User: The target is a DUF3127 domain-containing protein from the Bacteroidota/Chlorobiota group: MNIKGKLVEKFETVQITETFKKREFIIQDNKNPEYPEYIKVELIQDKVDLLDSLNTGDEINVLINIKGRKWEDKEGTIKYFNSIQGWKIETETQSMSQENQPENINQEPEEDLPF

The starting design is a 94-residue minibinder: SRIKKLARKGVNIIAEETYLIWRMMEEAGIEIDASGFEMEPEDRKLLREWLKKKGISDEDVDAVVDEVERMAKDDKMLAAMLKLEIEYLKNQQQ

Predicted complex (target, then binder):
Amino acid sequence: MNIKGKLVEKFETVQITETFKKREFIIQDNKNPEYPEYIKVELIQDKVDLLDSLNTGDEINVLINIKGRKWEDKEGTIKYFNSIQGWKIETETQSMSQENQPENINQEPEEDLPF
Amino acid sequence: SRIKKLARKGVNIIAEETYLIWRMMEEAGIEIDASGFEMEPEDRKLLREWLKKKGISDEDVDAVVDEVERMAKDDKMLAAMLKLEIEYLKNQQQ
Repeated sequence: MNIKGKLVEKFETVQITETFKKREFIIQDNKNPEYPEYIKVELIQDKVDLLDSLNTGDEINVLINIKGRKWEDKEGTIKYFNSIQGWKIETETQSMSQENQPENINQEPEEDLPF
Repeated sequence: SRIKKLARKGVNIIAEETYLIWRMMEEAGIEIDASGFEMEPEDRKLLREWLKKKGISDEDVDAVVDEVERMAKDDKMLAAMLKLEIEYLKNQQQ
């Protein structure tokens, strides 16, 4: 599942506990240009670093999971909570980061792959 | 340090499971008072059973519960999330 759009805001990383952190951002989905959607996406733990290489204005593709929790309060009222959680972000320039994993450099096979 | 590793693992799962609920309560201005944190006997039993379901052995589980409680006394945010996890577990019994 994914959201394509423009990165319009990056929020600061928040340390919630000593071992748990998050970072939020806003993506603008312009599939309907008359009614743009502003979607808050959160990143948890090590995924907060995905924003470090991104700038506002970048066109991005965010791979997401939709999370949900059910809570019954002390009065017996049931509440539902949703979150849009990002786990991967792709850009038009994503290849600068992903392409810098040049495991396909082995396509220079004249150089020995000695063991 | 095996007990501490297991307790940190459990704490991390607790944070992941309760984070959305904690966020809702904070957005609504609802503060969870976790000062002077101490688990009731019924709450300790629920945490003990939850840890066993996560794969903690009968030999280790009581020591892990004690370490989780000790960590929550030193970390107010963890204490709040632990209280939320226990309430979540109680609600699942209904």

How does it sit on the target?

Advisor: It has no reliably placed position there. All structures and outcomes discussed here are computed predictions, untested by experiment.

User: True or false: swapping the binder's aspartate 75 to lysine changes binding very little.

Advisor: True, as predicted. The swap reverses a charge in a binder loop, but neither version settles into a definite pose, so there are no contacts to compare. The starting design stays.

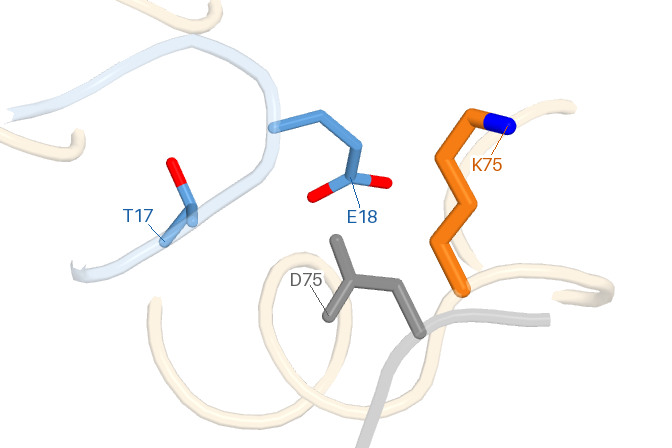
Aspartate 75 to lysine, with the old side chain in gray, the new one in orange, and target Thr17 and Glu18 in blue. Only one of the repeated predictions is pictured each time, with dashes for its possible hydrogen bonds; the text follows the consensus of the predictions, so the two can differ.

User: Does glutamate 17 to lysine make this binder stickier?

Advisor: Yes, it is predicted to be stickier. The binder now docks in a defined way, with Lys17 in helix 1 making a backbone hydrogen bond to target Arg69. That bond does not require lysine, so the contact alone doesn't explain the gain. This mutant becomes the best design so far.

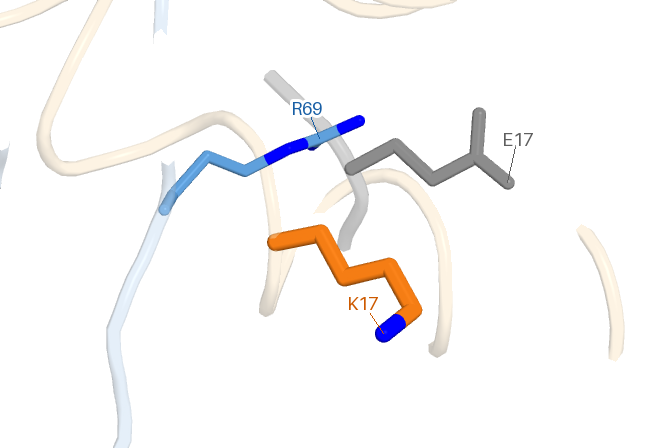
Glutamate 17 to lysine, with target Arg69.

User: Does isoleucine 13 to leucine weaken the interaction?

Advisor: No, the modelled interaction is essentially unaffected. Ile13 in helix 1 rests against target Phe115, whereas the differently branched leucine finds no lasting partner. Meanwhile, binder Glu16 gains a salt bridge to target Lys67, which may compensate. Ile13 is retained.

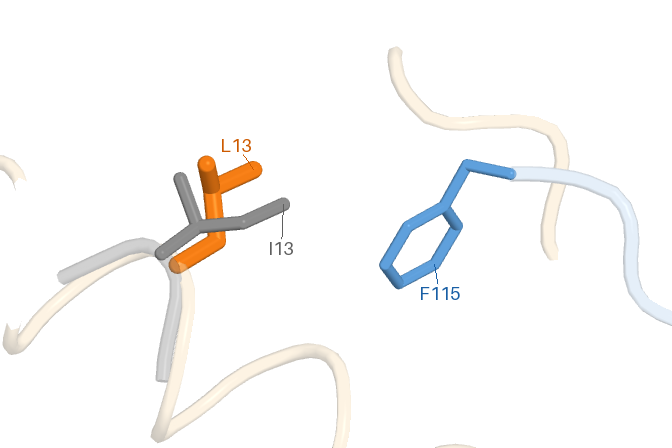
Isoleucine 13 to leucine, with target Phe115.

User: Is complex formation favoured or disfavoured by glycine 10 to alanine together with asparagine 91 to glutamine?

Advisor: Favoured, according to the prediction. Position 10 in helix 1 only grazes target Phe115 either way. In helix 4, the longer Gln91 keeps asparagine's hydrogen bond to the backbone of target Glu72 and adds packing against that residue and Trp71. The packing may help, as may alanine's greater preference for helices, but their effects can't be separated. Both swaps are carried forward.

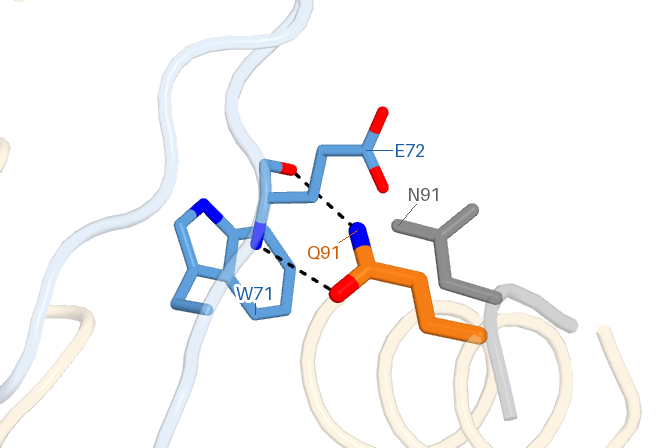
Asparagine 91 to glutamine, with target Trp71 and Glu72.

User: If we change aspartate 75 to histidine, do we lose affinity?

Advisor: Yes, predicted affinity falls sharply. In the best design so far, Asp75 lies against target Thr17 and Glu18 and hydrogen bonds to the latter's backbone, despite their like charges. With histidine, the binder loses its defined pose. Compact aspartate may fit this loop better than a ring does. Lysine was neutral here, but in a design with no settled pose to lose. Asp75 stays.

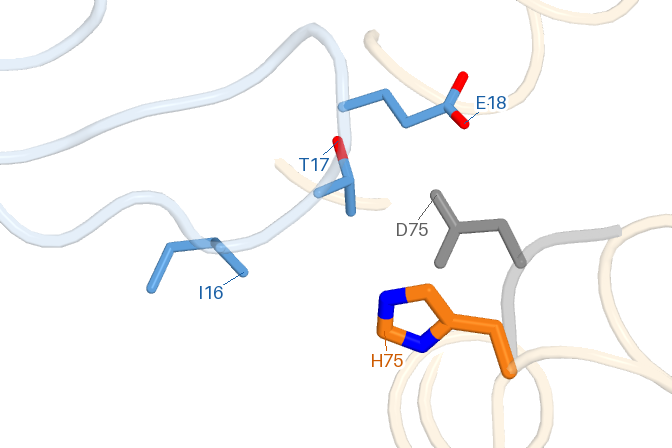
Aspartate 75 to histidine, with target Ile16, Thr17 and Glu18.

User: Should methionine 77 to isoleucine be avoided?

Advisor: Yes, computed binding drops. Met77 in helix 4 touches target Ile16, and isoleucine touches target Thr17 as well. Although some contacts appear elsewhere, binder Met81 comes away from target Ile16, and binder Leu84 from target Trp71. The cost may lie in that rearrangement along helix 4. The swap is dropped.

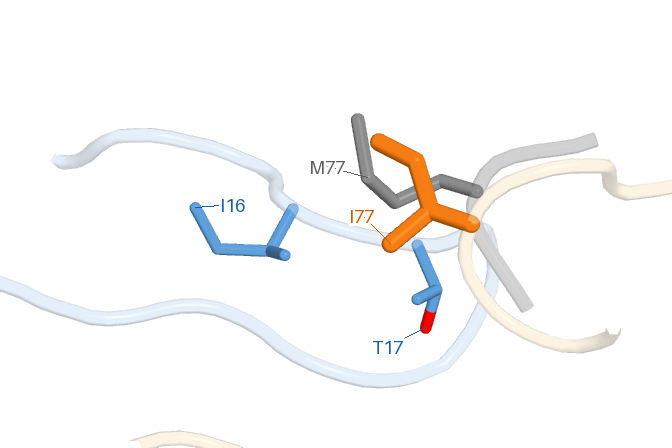
Methionine 77 to isoleucine, with target Ile16 and Thr17.

User: True or false: compared with the best design so far, leucine 20 to methionine changes binding very little.

Advisor: False; predicted binding improves. Leu20 in helix 1 sits against target Phe81 and Ser83. Methionine keeps both and reaches target Arg69, which also trades contact with binder Ile21 for packing with binder Lys17. A longer, flexible side chain probably follows the surface of these strands better. Met20 is kept.

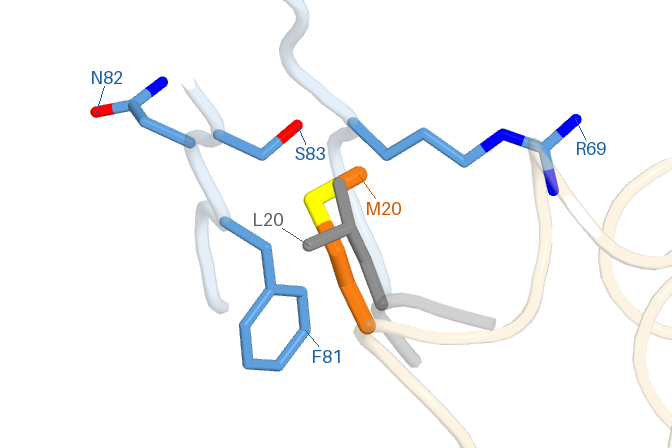
Leucine 20 to methionine, with target Arg69, Phe81, Asn82 and Ser83.

User: Do isoleucine 13 to asparagine and glutamate 85 to aspartate together make the binder stickier?

Advisor: No, it is predicted to be far less sticky. Position 13 has no persistent target contact before or after. Glu85 in helix 4 forms a salt bridge with target Arg69, which the shorter aspartate loses. That loss is a plausible cause, though asparagine could also unsettle helix 1, and this mutant alone can't apportion blame. Neither swap is kept.

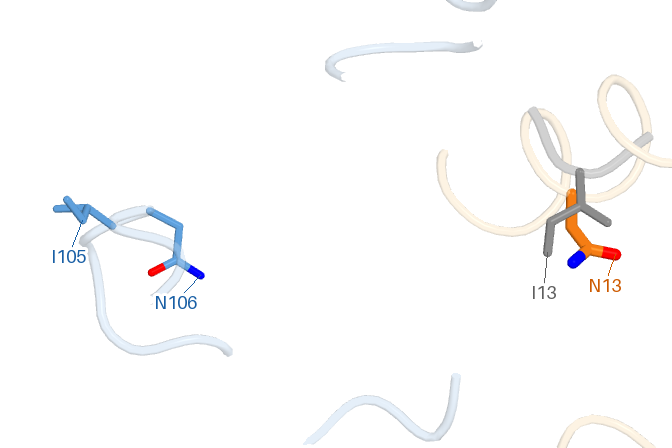
Isoleucine 13 to asparagine, with target Ile105 and Asn106.

User: Does asparagine 12 to alanine weaken the interaction?

Advisor: No, its computed strength is about the same. Asn12 in helix 1 both touches and hydrogen bonds to target Thr19. Alanine keeps only the packing, joined by binder Val11, while binder Asp75 loses packing against target Thr17 and Glu18. The hydrogen bond seems dispensable, but with no overall gain, Asn12 stays.

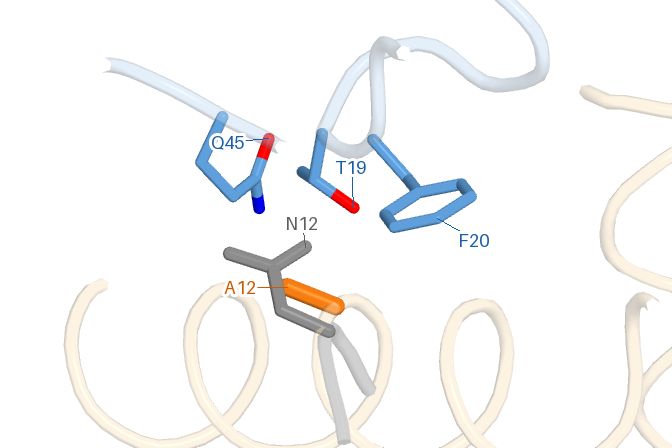
Asparagine 12 to alanine, with target Thr19, Phe20 and Gln45.

User: Is complex formation favoured or disfavoured by glutamate 87 to lysine?

Advisor: Disfavoured, in the prediction. Either side chain lies against target Trp71 from helix 4, but other contacts shift: binder Lys17 stops packing against target Arg69, and binder Met24 against target Lys79. Extra positive charge may be unwelcome on a target face already rich in lysine and arginine. Glu87 remains.

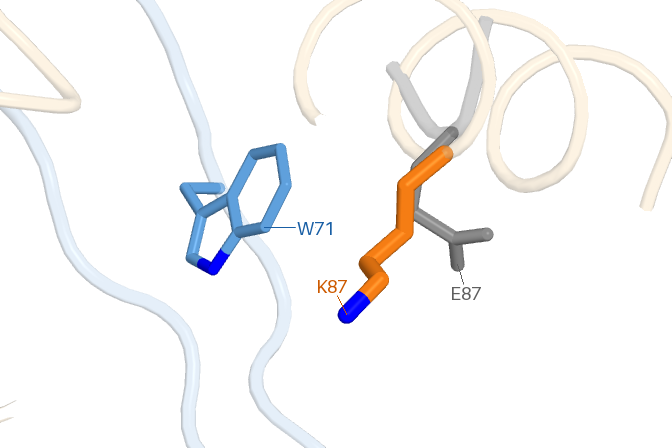
Glutamate 87 to lysine, with target Trp71.

User: If we change isoleucine 21 to arginine, do we lose affinity?

Advisor: Yes, expected affinity falls steeply. Ile21 in helix 1 nestles against the rings of target Trp71 and Phe81, and with arginine the binder can no longer be placed reliably. A long, charged side chain probably suits this hydrophobic patch poorly, especially near target Arg69. The mutant is set aside.

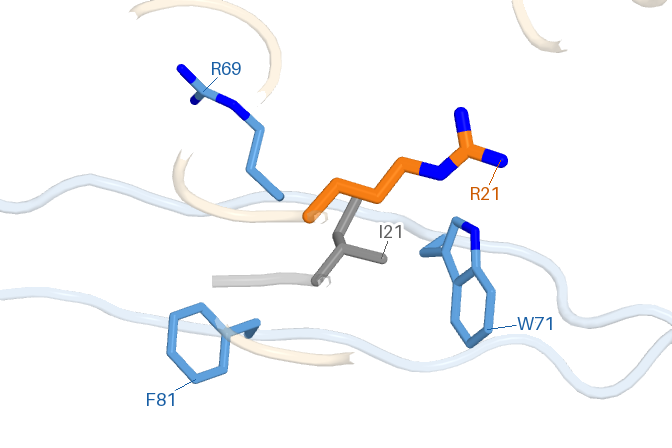
Isoleucine 21 to arginine, with target Arg69, Trp71 and Phe81.

User: Should alanine 28 to glutamate be avoided?

Advisor: No, it boosts predicted binding. Ala28 in helix 1 has no regular contact with the target, while glutamate forms a salt bridge with target Lys79. Its length and negative charge apparently turn an idle position into a useful one. Glu28 is carried forward.

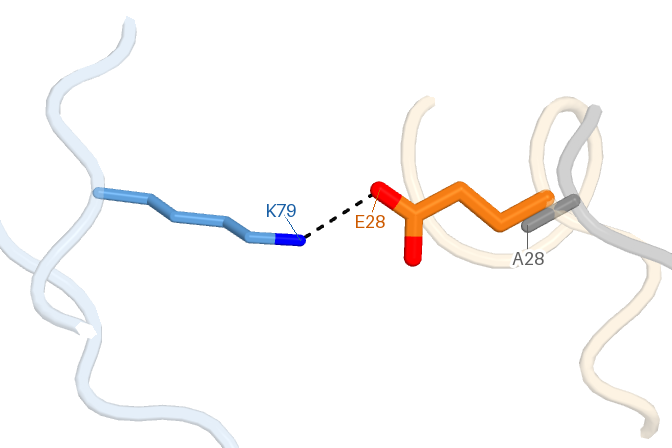
Alanine 28 to glutamate, with target Lys79.

User: True or false: methionine 77 to threonine makes little difference to binding.

Advisor: False; modelled binding improves. Both residues now touch target Ile16 and Thr17. Elsewhere, binder Trp22 gains contact with target Ile16, and binder Arg23 is no longer close to the similarly charged target Lys22. Isoleucine at 77 also brought in Trp22 yet fared worse, so reduced repulsion or threonine's smaller, polar side chain is a likelier explanation. Thr77 is kept.

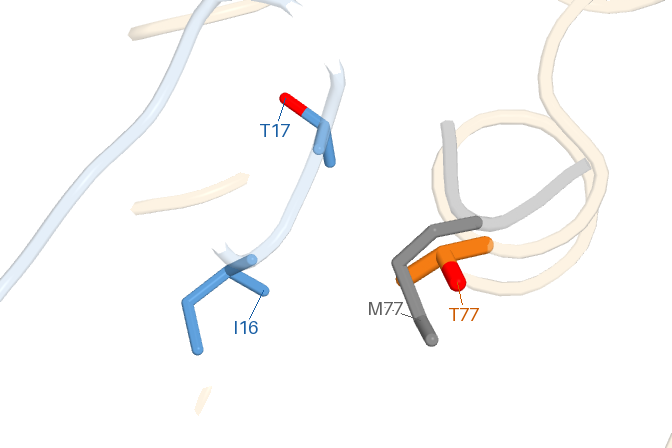
Methionine 77 to threonine, with target Ile16 and Thr17.

User: Does isoleucine 21 to threonine make the binder stickier?

Advisor: No, it is expected to be much less sticky. Threonine still touches target Trp71 and Phe81, but binder Gln91 loses its packing with that tryptophan, and binder Arg23 is again near target Lys22. Taken with the arginine mutant, this suggests that the patch needs a fully hydrophobic partner, and that merely reaching the rings is not enough. Ile21 stays.

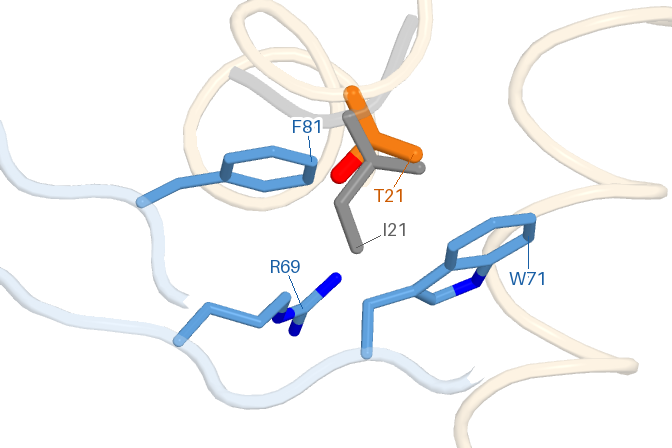
Isoleucine 21 to threonine, with target Arg69, Trp71 and Phe81.

User: Does glutamate 85 to aspartate, on its own, weaken the interaction?

Advisor: Yes, it greatly weakens the predicted interaction. Aspartate has the same charge but is one carbon shorter, and the salt bridge to target Arg69 disappears. Binder Glu16 also loses its links to target Lys67 and Gln85, while binder Tyr19 picks up target Phe20 and Glu42. Reach appears to matter, and this swap could by itself account for the earlier drop when paired with asparagine at 13. Glu85 is retained.

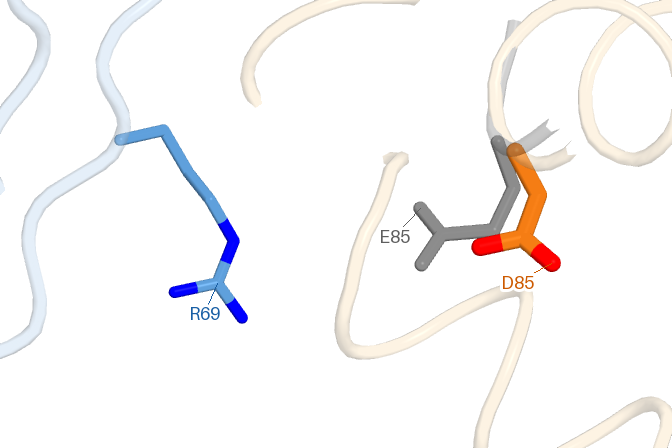
Glutamate 85 to aspartate, with target Arg69.

User: Is complex formation favoured or disfavoured by threonine 18 to alanine plus methionine 24 to serine?

Advisor: Disfavoured, as computed. Both lie in helix 1. Before and after, position 18 just brushes target Arg69 and position 24 touches target Phe81. New polar links join binder Tyr19 to target Lys22 and binder Arg23 to target Glu42, so the contacts don't readily explain the drop. Serine may cover the aromatic ring less well, but neither swap is tested alone. Both are dropped.

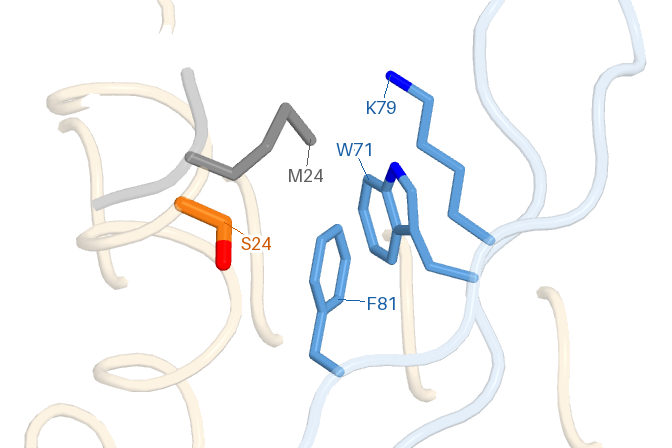
Methionine 24 to serine, with target Trp71, Lys79 and Phe81.

User: Which design is best overall?

Advisor: The one carrying Ala10, Lys17, Met20, Glu28, Thr77 and Gln91. It has a confidently modelled interface and is predicted to bind far better than the start: SRIKKLARKAVNIIAEKTYMIWRMMEEEGIEIDASGFEMEPEDRKLLREWLKKKGISDEDVDAVVDEVERMAKDDKTLAAMLKLEIEYLKQQQQ

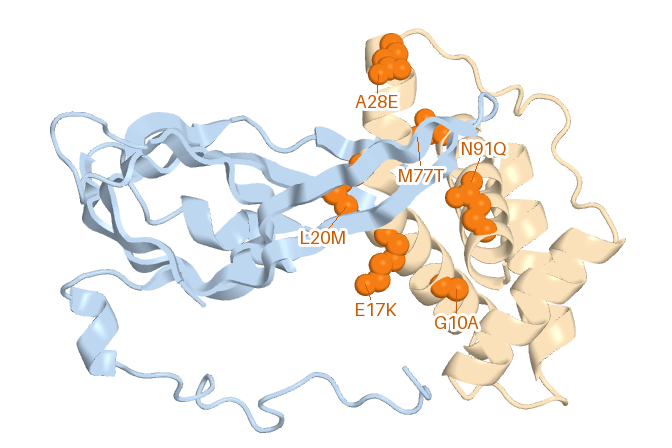
The final complex, with the target in pale blue, the binder in pale orange and side chains that differ from the start as orange spheres.

User: What does this target want from a binder?

Advisor: The predictions favour hydrophobic packing from helices 1 and 4 around target Trp71 and Phe81. On the binder, that means nonpolar isoleucine at 21, flexible methionine at 20 and possibly methionine at 24. Glutamine at 91 also reaches this patch, though its benefit is seen only alongside alanine at 10.

They also favour glutamates long enough to reach the target's positive charges, with binder Glu85 meeting target Arg69 and binder Glu28 meeting target Lys79. Charge preference depends on position, since glutamate beats lysine at binder position 87 but lysine beats glutamate at 17. Along target Ile16 to Glu18, the binder does best with small, polar Asp75 and Thr77.

For predicted binding, avoid arginine or threonine at binder position 21, a shortened acid at 85, histidine at 75 and isoleucine at 77.